# Side-chain preferences of an antibody Fv against a Vibrio quinol monooxygenase

The binder covered a surface of the *Vibrio* quinol monooxygenase where helices met a loop and a strand. Aromatic and aliphatic side chains formed a hydrophobic patch there, with charged residues nearby.

Target sequence: MIHLTATFHAQPGKEQELKEVLTRALEPTRNEEGCVRYQLFQDKDNACHFVFQEQFKDQQAFELHGKTEHFALLISQIDNLLECEPKLVFFDEL

Starting Fv: VH: QITLKESGPTLVKPTQTLTLTCTVSGFLQSFYDKHWIRQPPGKALEWLGVIENNGKKSYNAAFMSRLTITKDNSKNQVVLTMNNMDPVDTATYYCARASIYYKAFDYWGQGTLVTVSS VL: DIQMTQSPSSLSASVGDRVTITCKASQDISDYFAWYQQKPGKAPKLLIYDATSRATGVPDRFSGSGYGTDFTFTISSLQPEDIATYFCQQYGSYPYTFGQGTKLEIK

Predicted complex (target, then binder):
């Protein structure tokens, strides 16, 4: 089981565009056989702040996610929308 | 446009320390590990080491005692330091990126030739 | 360390020929395997990754196959611009290792 969070910060004024781009990735990613969880959250106090909670069955599922066309599209669309680099954190489940 | 550019000295004397900087642009660095690879003239590529997107480092054991890789995301830079250079370390030095997902080197810098001689 | 052995070390062929290069890993690397093209004075260019996947912008005449320890690279119809050295690489475990290369020339 691969567990991670991915944090994104939109540039001021681009939060709606980032929200739309990130939201479009939800259904295609959830349809991947190896995707167990893929949830997107927007911070109630900071509309520019978004967090994915992600869970994949195993390392192979995680690698396949990175090869999908919908992931490539997501990455191409967010590069000019972000205030800073995304932060990815991987976890062990206790 | 995705770019990686190596910069640093092209001539180093034996025993000196080599410092090379890879400046990266045009991509989200958090999704990519950055590697250093070298190619001695007329010989195979040699993997030197990696700094992963999370800051974890791994070095080829053949170079580990004299090799350091660091990064500064705020400057979009990855730095190679190699101590105690020897004429056999004469090579073209490359930086390259690899996706955290599929690990192949899809973009390389142009490389910089470093000559080690007295 | 995983040793990558390429065959042949050099190859001469005519335009239009089918060209095949092989690479053998000293241990099982699944499909964590790539092919690169390198022209004189240039950085390597990724052609094939994960043993069979063509990198973006790579012509259809380039293909790869294999799994585990035995890998094959094919140019279906050799073009003049394909003169280069071709390298295999494993990325299944550190240290990543490369084949010694195959120098391809046109007759």
């Amino acid at each position: 089981m691969i567990h991670l969070t991915a944090t994104f910060h939109a540039q001021p004024g681009k939060e709606q565009e980032l929200k739309e781009v990130l939201t479009r990735a939800l259904e295609p990613t959830r349809n991947e056989e190896g995707c167990v969880r893929y949830q997107l959250f927007q911070d109630k106090d900071n509309a520019c702040h978004f967090v994915f909670q992600e869970q994949f069955k195993d390392q192979q599922a995680f690698e396949l996610h990175g090869k999908t066309e919908h992931f490539a599209l997501l990455i191409s669309q967010i590069d000019n929308l972000l205030e800073c680099e995304p932060k990815l954190v991987f976890f062990d489940e206790l | 446009q995705i770019t990686l550019k190596e910069s640093g000295p092209t001539l180093v004397k034996p025993t000196q320390t080599l410092t090379l900087t890879c400046t990266v642009s045009g991509f989200l660095q958090s999704f990519y590990d950055k590697h250093w690879i070298r190619q001695p003239p007329g010989k195979a590529l040699e993997w030197l080491g990696v700094i992963e997107n999370n800051g974890k480092k791994s070095y080829n054991a053949a170079f580990m005692s004299r090799l350091t890789i660091t990064k500064d995301n705020s400057k979009n830079q990855v730095v190679l330091t190699m101590n105690n250079m020897d004429p056999v370390d004469t090579a073209t030095y490359y930086c390259a990126r690899a996706s955290i997902y599929y690990k192949a080197f899809d973009y390389w810098g142009q490389g910089t030739l470093v000559t080690v001689s007295s | 360390d995983i040793q990558m052995t390429q065959s042949p070390s050099s190859l001469s062929a005519s335009v239009g020929d089918r060209v095949t290069i092989t690479c053998k890993a000293s241990q099982d690397i699944s499909d964590y395997f790539a092919w690169y093209q390198q022209k004189p004075g240039k950085a390597p260019k990724l052609l094939i990754y994960d043993a069979t996947s063509r990198a973006t912008g790579v012509p259809d005449r380039f293909s790869g196959s294999g799994y585990g320890t035995d890998f094959t690279f094919t140019i279906s119809s050799l073009q003049p611009e394909d003169i280069a050295t071709y390298f295999c690489q494993q990325y299944g475990s550190y240290p990543y290792t490369f084949g010694q290369g195959t120098k391809l020339e046109i007759k």

All structures and binding effects described here were model predictions, and experiments might show otherwise. Binder residues are marked HC (heavy chain) or LC (light chain) and numbered sequentially along each chain, not by an antibody scheme. Unmarked residues belong to the target. Each trial was compared with the parent sequence, the best design up to that point.

## Trial 1

Relative to the parent sequence, HC F31T, HC Y101F and LC D50R made the predicted interaction much weaker. The variant could not be placed reliably on the target. HC F31 had rested against F71, I75, P86 and L88, HC Y101 against F62, H65, G66 and F71, and LC D50 had formed a salt bridge with K67. Lost hydrophobic bulk and a positive charge facing lysine were both plausible causes.

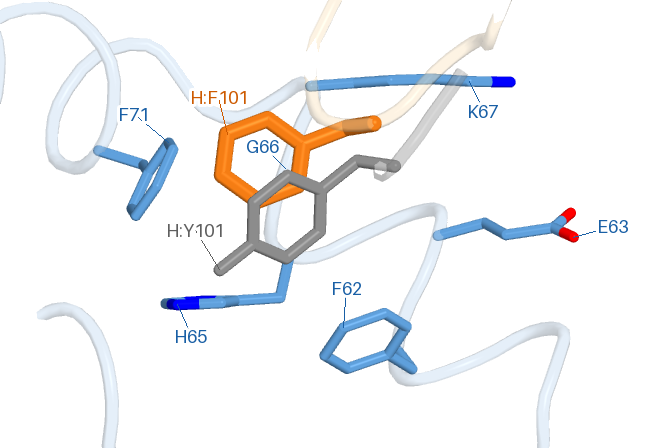
HC Y101F, laid onto the parent pose, with the old side chain in gray, the new one in orange and target residues including F62, H65 and F71 in blue. Each close-up shows one of several predicted models, with close polar atoms joined by dashes; only those that persist from model to model count as bonds in the text.

## Trial 2

Carrying HC Y101F alone, the binder was predicted to bind about as before, and the parent sequence was kept. Phenylalanine met F62, H65, G66 and F71 just as tyrosine had, suggesting that the hydroxyl added little to the packing of the ring.

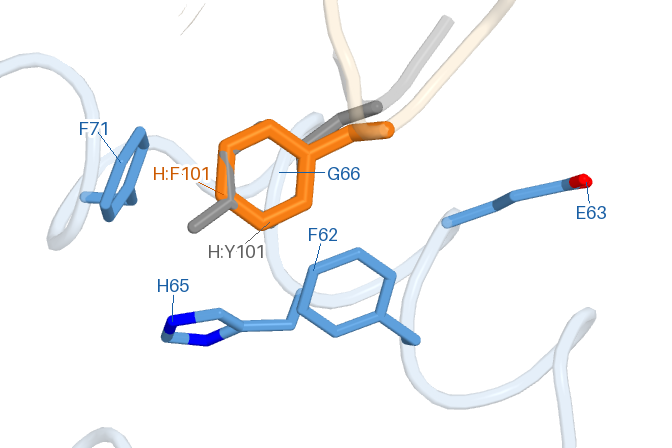
HC Y101F beside target F62, H65, G66 and F71.

## Trial 3

HC S30P, HC Y101I and LC Y32F made predicted binding far weaker, leaving no dependable model of the complex. HC S30 had hydrogen-bonded to E85 and the P86 backbone, and LC Y32 to E63. Proline lacks both a hydroxyl and a backbone NH, phenylalanine lacks the tyrosine hydroxyl, and isoleucine offers no ring to F62 and F71. Any of these losses could have mattered.

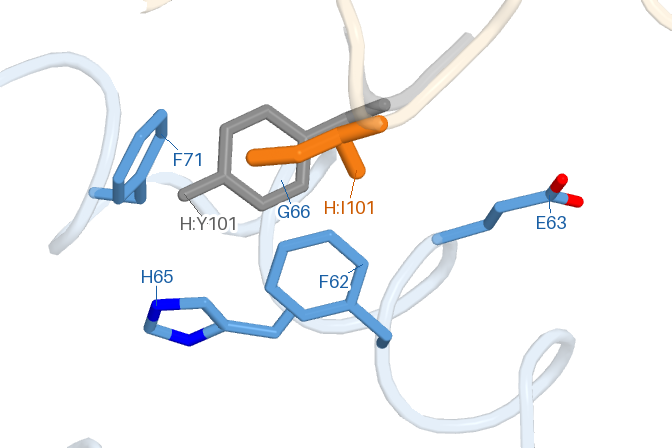
HC Y101I beside target F62, H65, G66 and F71.

## Trial 4

The variant with HC L28M, HC Y101F and LC A55Q was predicted to bind better and became the parent sequence. HC L28 had touched I78, L82 and P86, whereas the longer, flexible methionine exchanged L82 for I75 and D79. HC F101 met E63 in place of H65, and LC position 55 made no lasting contact before or after. The gain could not be assigned to one substitution, although HC Y101F alone had been neutral.

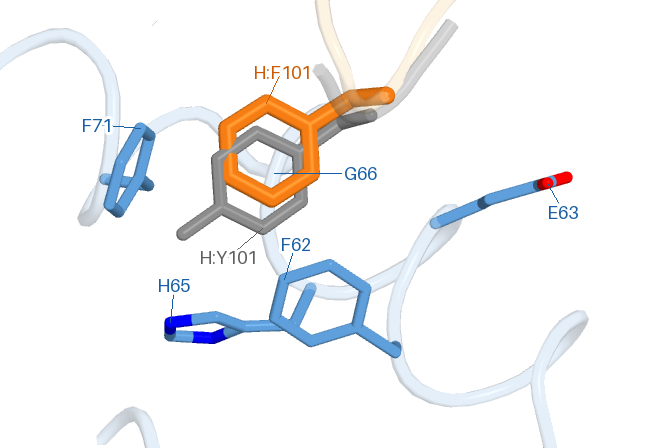
HC Y101F with target F62, E63, H65, G66 and F71.

## Trial 5

Compared with the parent sequence, HC S30T, HC F101L and HC Y102H greatly weakened the modelled interaction. No trustworthy pose emerged. The added methyl of threonine may have disturbed the hydrogen bonds to E85 and P86, or the smaller leucine and histidine may have covered F62, F71 and K67 less well than their predecessors.

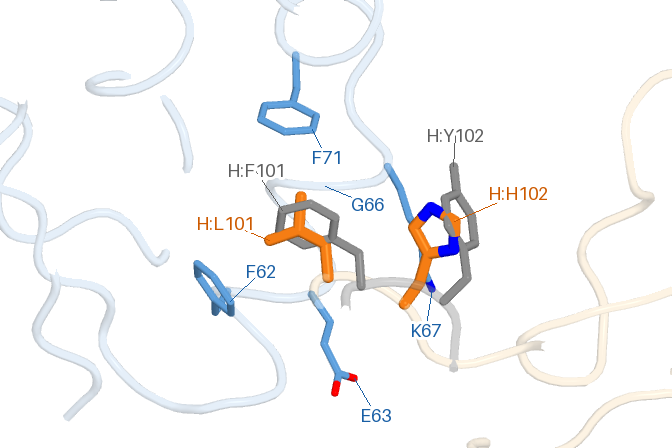
HC F101L and HC Y102H near target F62, K67 and F71.

## Trial 6

With HC N54T, HC Y102W and LC Y91S, the binder was expected to bind more readily, and all three were carried forward. HC T54 reached F90, where asparagine had made no stable contact, and HC W102 lay against K67 as tyrosine had. LC position 91 stayed out of steady contact, while HC Q29 lost its packing against E85. The new strand contact or the broader ring beside lysine might have helped, but neither was tested alone.

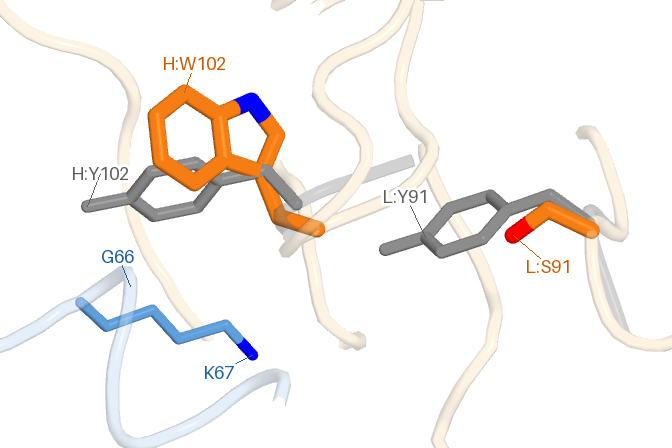
HC Y102W and LC Y91S with target G66 and K67.

## Trial 7

LC G92D made no appreciable difference to predicted binding and was not retained. Neither glycine nor aspartate consistently touched the target, so the added charge apparently had no partner to attract or repel.

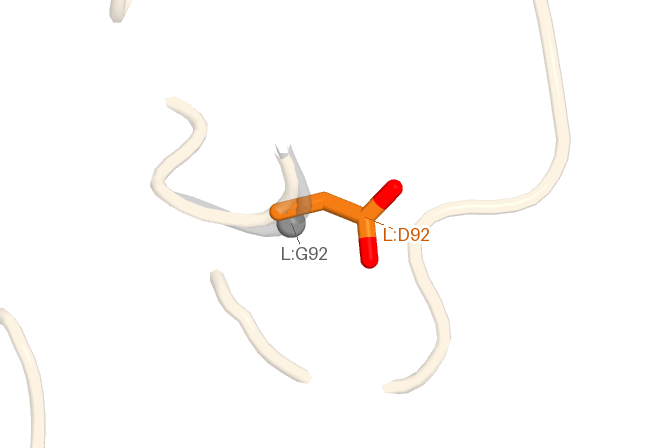
LC G92D, with no target residue near enough to draw.

## Trial 8

The HC S30Y, HC I100L and LC Y32M variant was computed to bind far worse. HC Y30 still lay against E85 and P86 but formed none of the hydrogen bonds of serine. HC L100 gave up packing against F62 and only grazed Q59, E63 and L88, while LC M32 lost the hydrogen bond and packing with E63. Contacts deteriorated at each site, so no single cause could be identified.

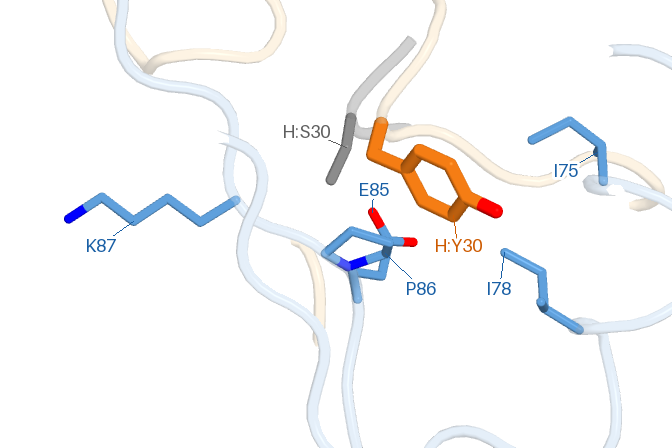
HC S30Y near target E85, P86 and K87.

## Trial 9

Relative to the parent sequence, HC Q29D, HC N53D and HC K103E made the predicted interaction much weaker. HC D29 kept the backbone hydrogen bond to E85 but now also pressed against that acidic residue. HC position 53 brushed P86 instead of L88, and HC position 103 lost its faint contact with Q59 and E63.

Elsewhere, HC I100 left F62, LC Y32 left E63, and LC D50 came close to the like charge of E63. The added negative charge probably suited a surface bearing E63 and E85 poorly.

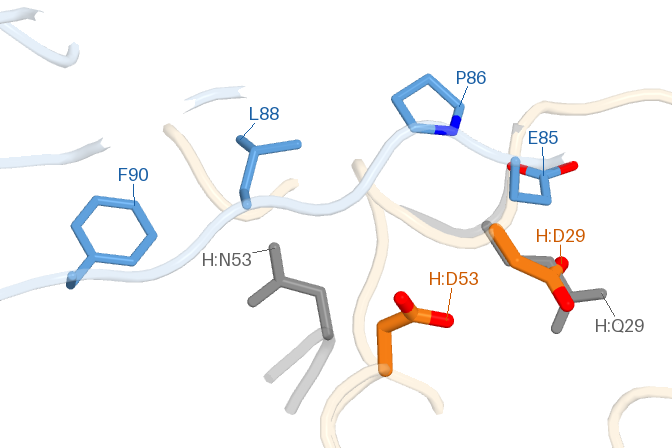
HC Q29D and HC N53D with target E85, P86, L88 and F90.

## Trial 10

Bearing HC F31L, LC Y32T and LC D50W, the binder was predicted to bind much less readily. HC L31 kept F71 and I75 but no longer reached L88, and LC T32 lost hold of E63. LC W50 traded the K67 salt bridge for packing against Q60, E63 and L64 and a hydrogen bond to E63. In addition, HC F101 parted from E63, and the acidic LC D31 approached it. The new tryptophan contacts evidently did not offset the combined losses.

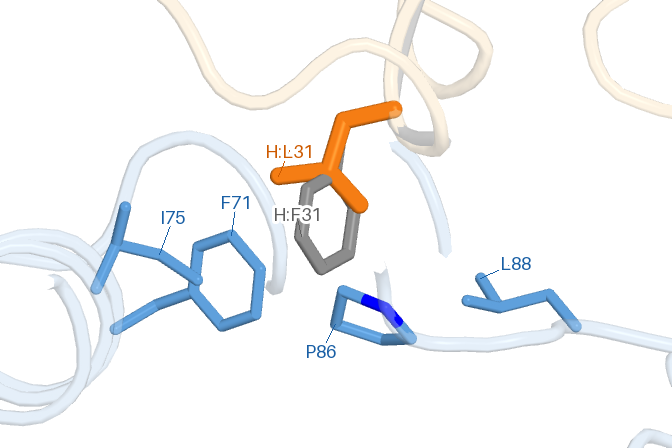
HC F31L among target F71, I75, P86 and L88.

## Trial 11

HC M28L, HC N53S and HC W102Y left modelled binding about the same, and the parent sequence stood. HC L28 held I75 and I78 but not D79 or P86, HC S53 lost a marginal contact with L88, and HC Y102 still lay against K67. Reversing two earlier substitutions thus had little net cost in this combination, which cautioned against crediting either with the earlier gains.

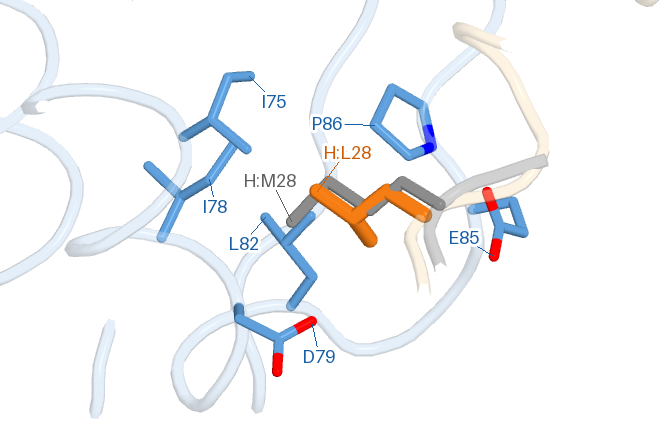
HC M28L near target I75, I78, D79 and P86.

## Trial 12

The LC S53T variant was predicted to bind about as well as the parent sequence and was not adopted. The substitution kept a hydroxyl and added only a methyl group, at a position with no persistent target contact in either form.

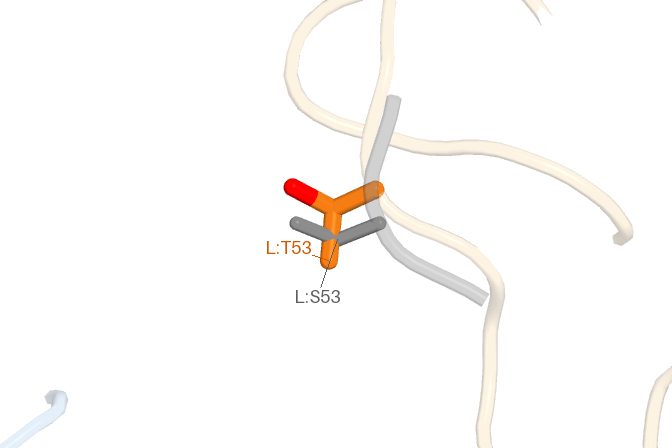
LC S53T, with no target residue close enough to be shown.

## Trial 13

Against the parent sequence, HC S30W, HC T54M and HC F101N made the computed interaction far weaker. The binding geometry was too uncertain to interpret. Tryptophan may have been too large for the serine site at E85 and P86, and polar asparagine seemed a poor replacement for a ring against F62 and F71. The effect of methionine on the F90 contact remained unknown.

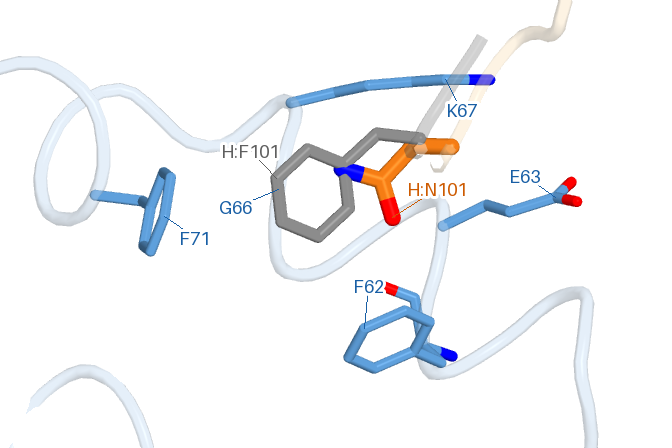
HC F101N, laid onto the parent pose, near target F62, G66 and F71.

## Trial 14

Given HC S30Y, HC F101W and LC D50Y, the binder was expected to bind far less readily. It adopted no reliable pose. Tyrosine at HC position 30 had already failed to reproduce the serine hydrogen bonds, and a neutral LC Y50 could not form a salt bridge with K67. Whether the larger HC W101 would have fitted against F62 and F71 was therefore unresolved.

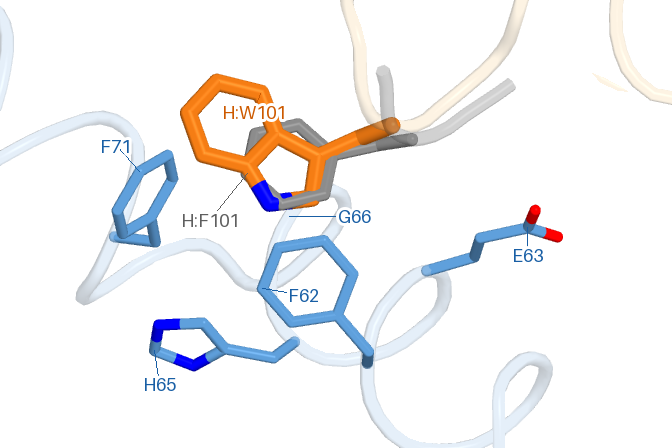
HC F101W beside target F62, H65, G66 and F71.

## Trial 15

HC T54E made predicted binding neither clearly stronger nor weaker, so threonine stayed. Glutamate gave up the contact with F90 and merely skimmed L88, which suggested that the packing against F90 contributed little.

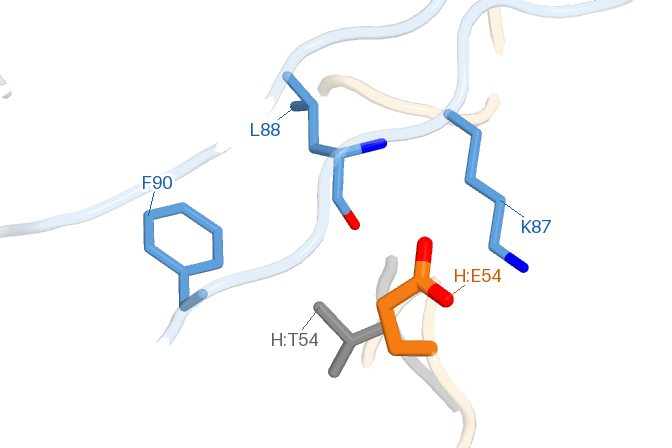
HC T54E near target K87, L88 and F90.

## Trial 16

The HC I100T, HC F101L and HC W102M variant was predicted to bind much worse, and its position on the target could not be established. In the parent sequence, this stretch of CDR-H3 had covered F62, E63, G66, K67 and F71. Removing both rings and making their neighbour more polar probably spoiled that fit.

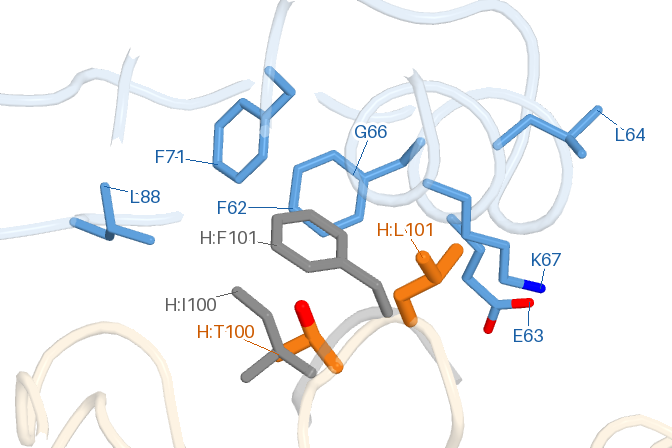
HC F101L and HC I100T, laid onto the parent pose, near target F62, E63, F71 and L88.

## Trial 17

Relative to the parent sequence, LC Y32V alone made the modelled interaction much weaker. Tyrosine had both hydrogen-bonded to E63 and rested against it, and the short, nonpolar valine did neither. New contacts from HC W102 to E63 and G66, and from LC Y49 to K67, did not compensate. This isolated the importance of LC Y32, though it did not separate the ring from the hydroxyl.

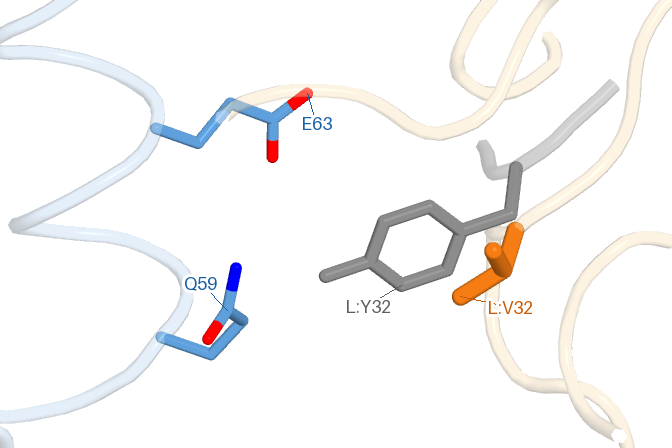
LC Y32V with target Q59 and E63.

## Trial 18

With HC N53I, the binder was predicted to bind more readily, and the substitution was kept. Asparagine had only grazed L88, whereas isoleucine packed against it. A branched hydrocarbon was probably a better partner for leucine than a polar amide, because it could shield nonpolar surface without burying groups that need hydrogen bonds.

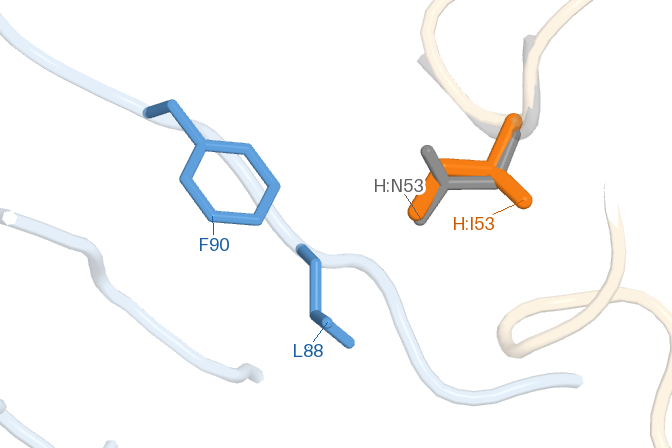
HC N53I beside target L88 and F90.

## The final design and what the predictions favored

Trial 18 gave the best design overall, predicted to bind far better than the starting Fv and with a confidently modelled interface. It carried HC L28M, HC N53I, HC N54T, HC Y101F, HC Y102W, LC A55Q and LC Y91S.

Final Fv: VH: QITLKESGPTLVKPTQTLTLTCTVSGFMQSFYDKHWIRQPPGKALEWLGVIEITGKKSYNAAFMSRLTITKDNSKNQVVLTMNNMDPVDTATYYCARASIFWKAFDYWGQGTLVTVSS VL: DIQMTQSPSSLSASVGDRVTITCKASQDISDYFAWYQQKPGKAPKLLIYDATSRQTGVPDRFSGSGYGTDFTFTISSLQPEDIATYFCQQSGSYPYTFGQGTKLEIK

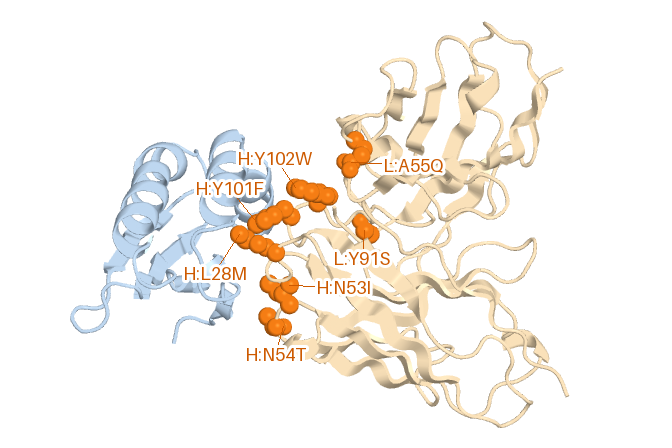
The final complex, with the target in pale blue, the binder in pale orange and side chains differing from the start as orange spheres.

The predictions favored hydrophobic coverage of the target's nonpolar patch: HC F31 against F71, I75 and L88, HC I100 against F62, and phenylalanine or tyrosine at HC position 101 against F62 and F71. Isoleucine at HC position 53, facing L88, was the only gain traced to a single substitution. Methionine or leucine appeared acceptable at HC position 28 near I78, as did tryptophan or tyrosine at HC position 102 beside K67.

Around this patch, they favored specific polar partners: the small HC S30 hydrogen-bonded to E85 and P86, the HC Q29 backbone to E85, LC Y32 to E63, and the acidic LC D50 paired with K67. HC position 54 and LC positions 53 and 92 tolerated the single substitutions tried.

The clearest change to avoid was replacing LC Y32 with a short side chain. The predictions also disfavored replacing HC S30 or LC D50, removing the rings at HC positions 31 and 101, and adding several acidic residues near E63 and E85, although these warnings rested on combined substitutions.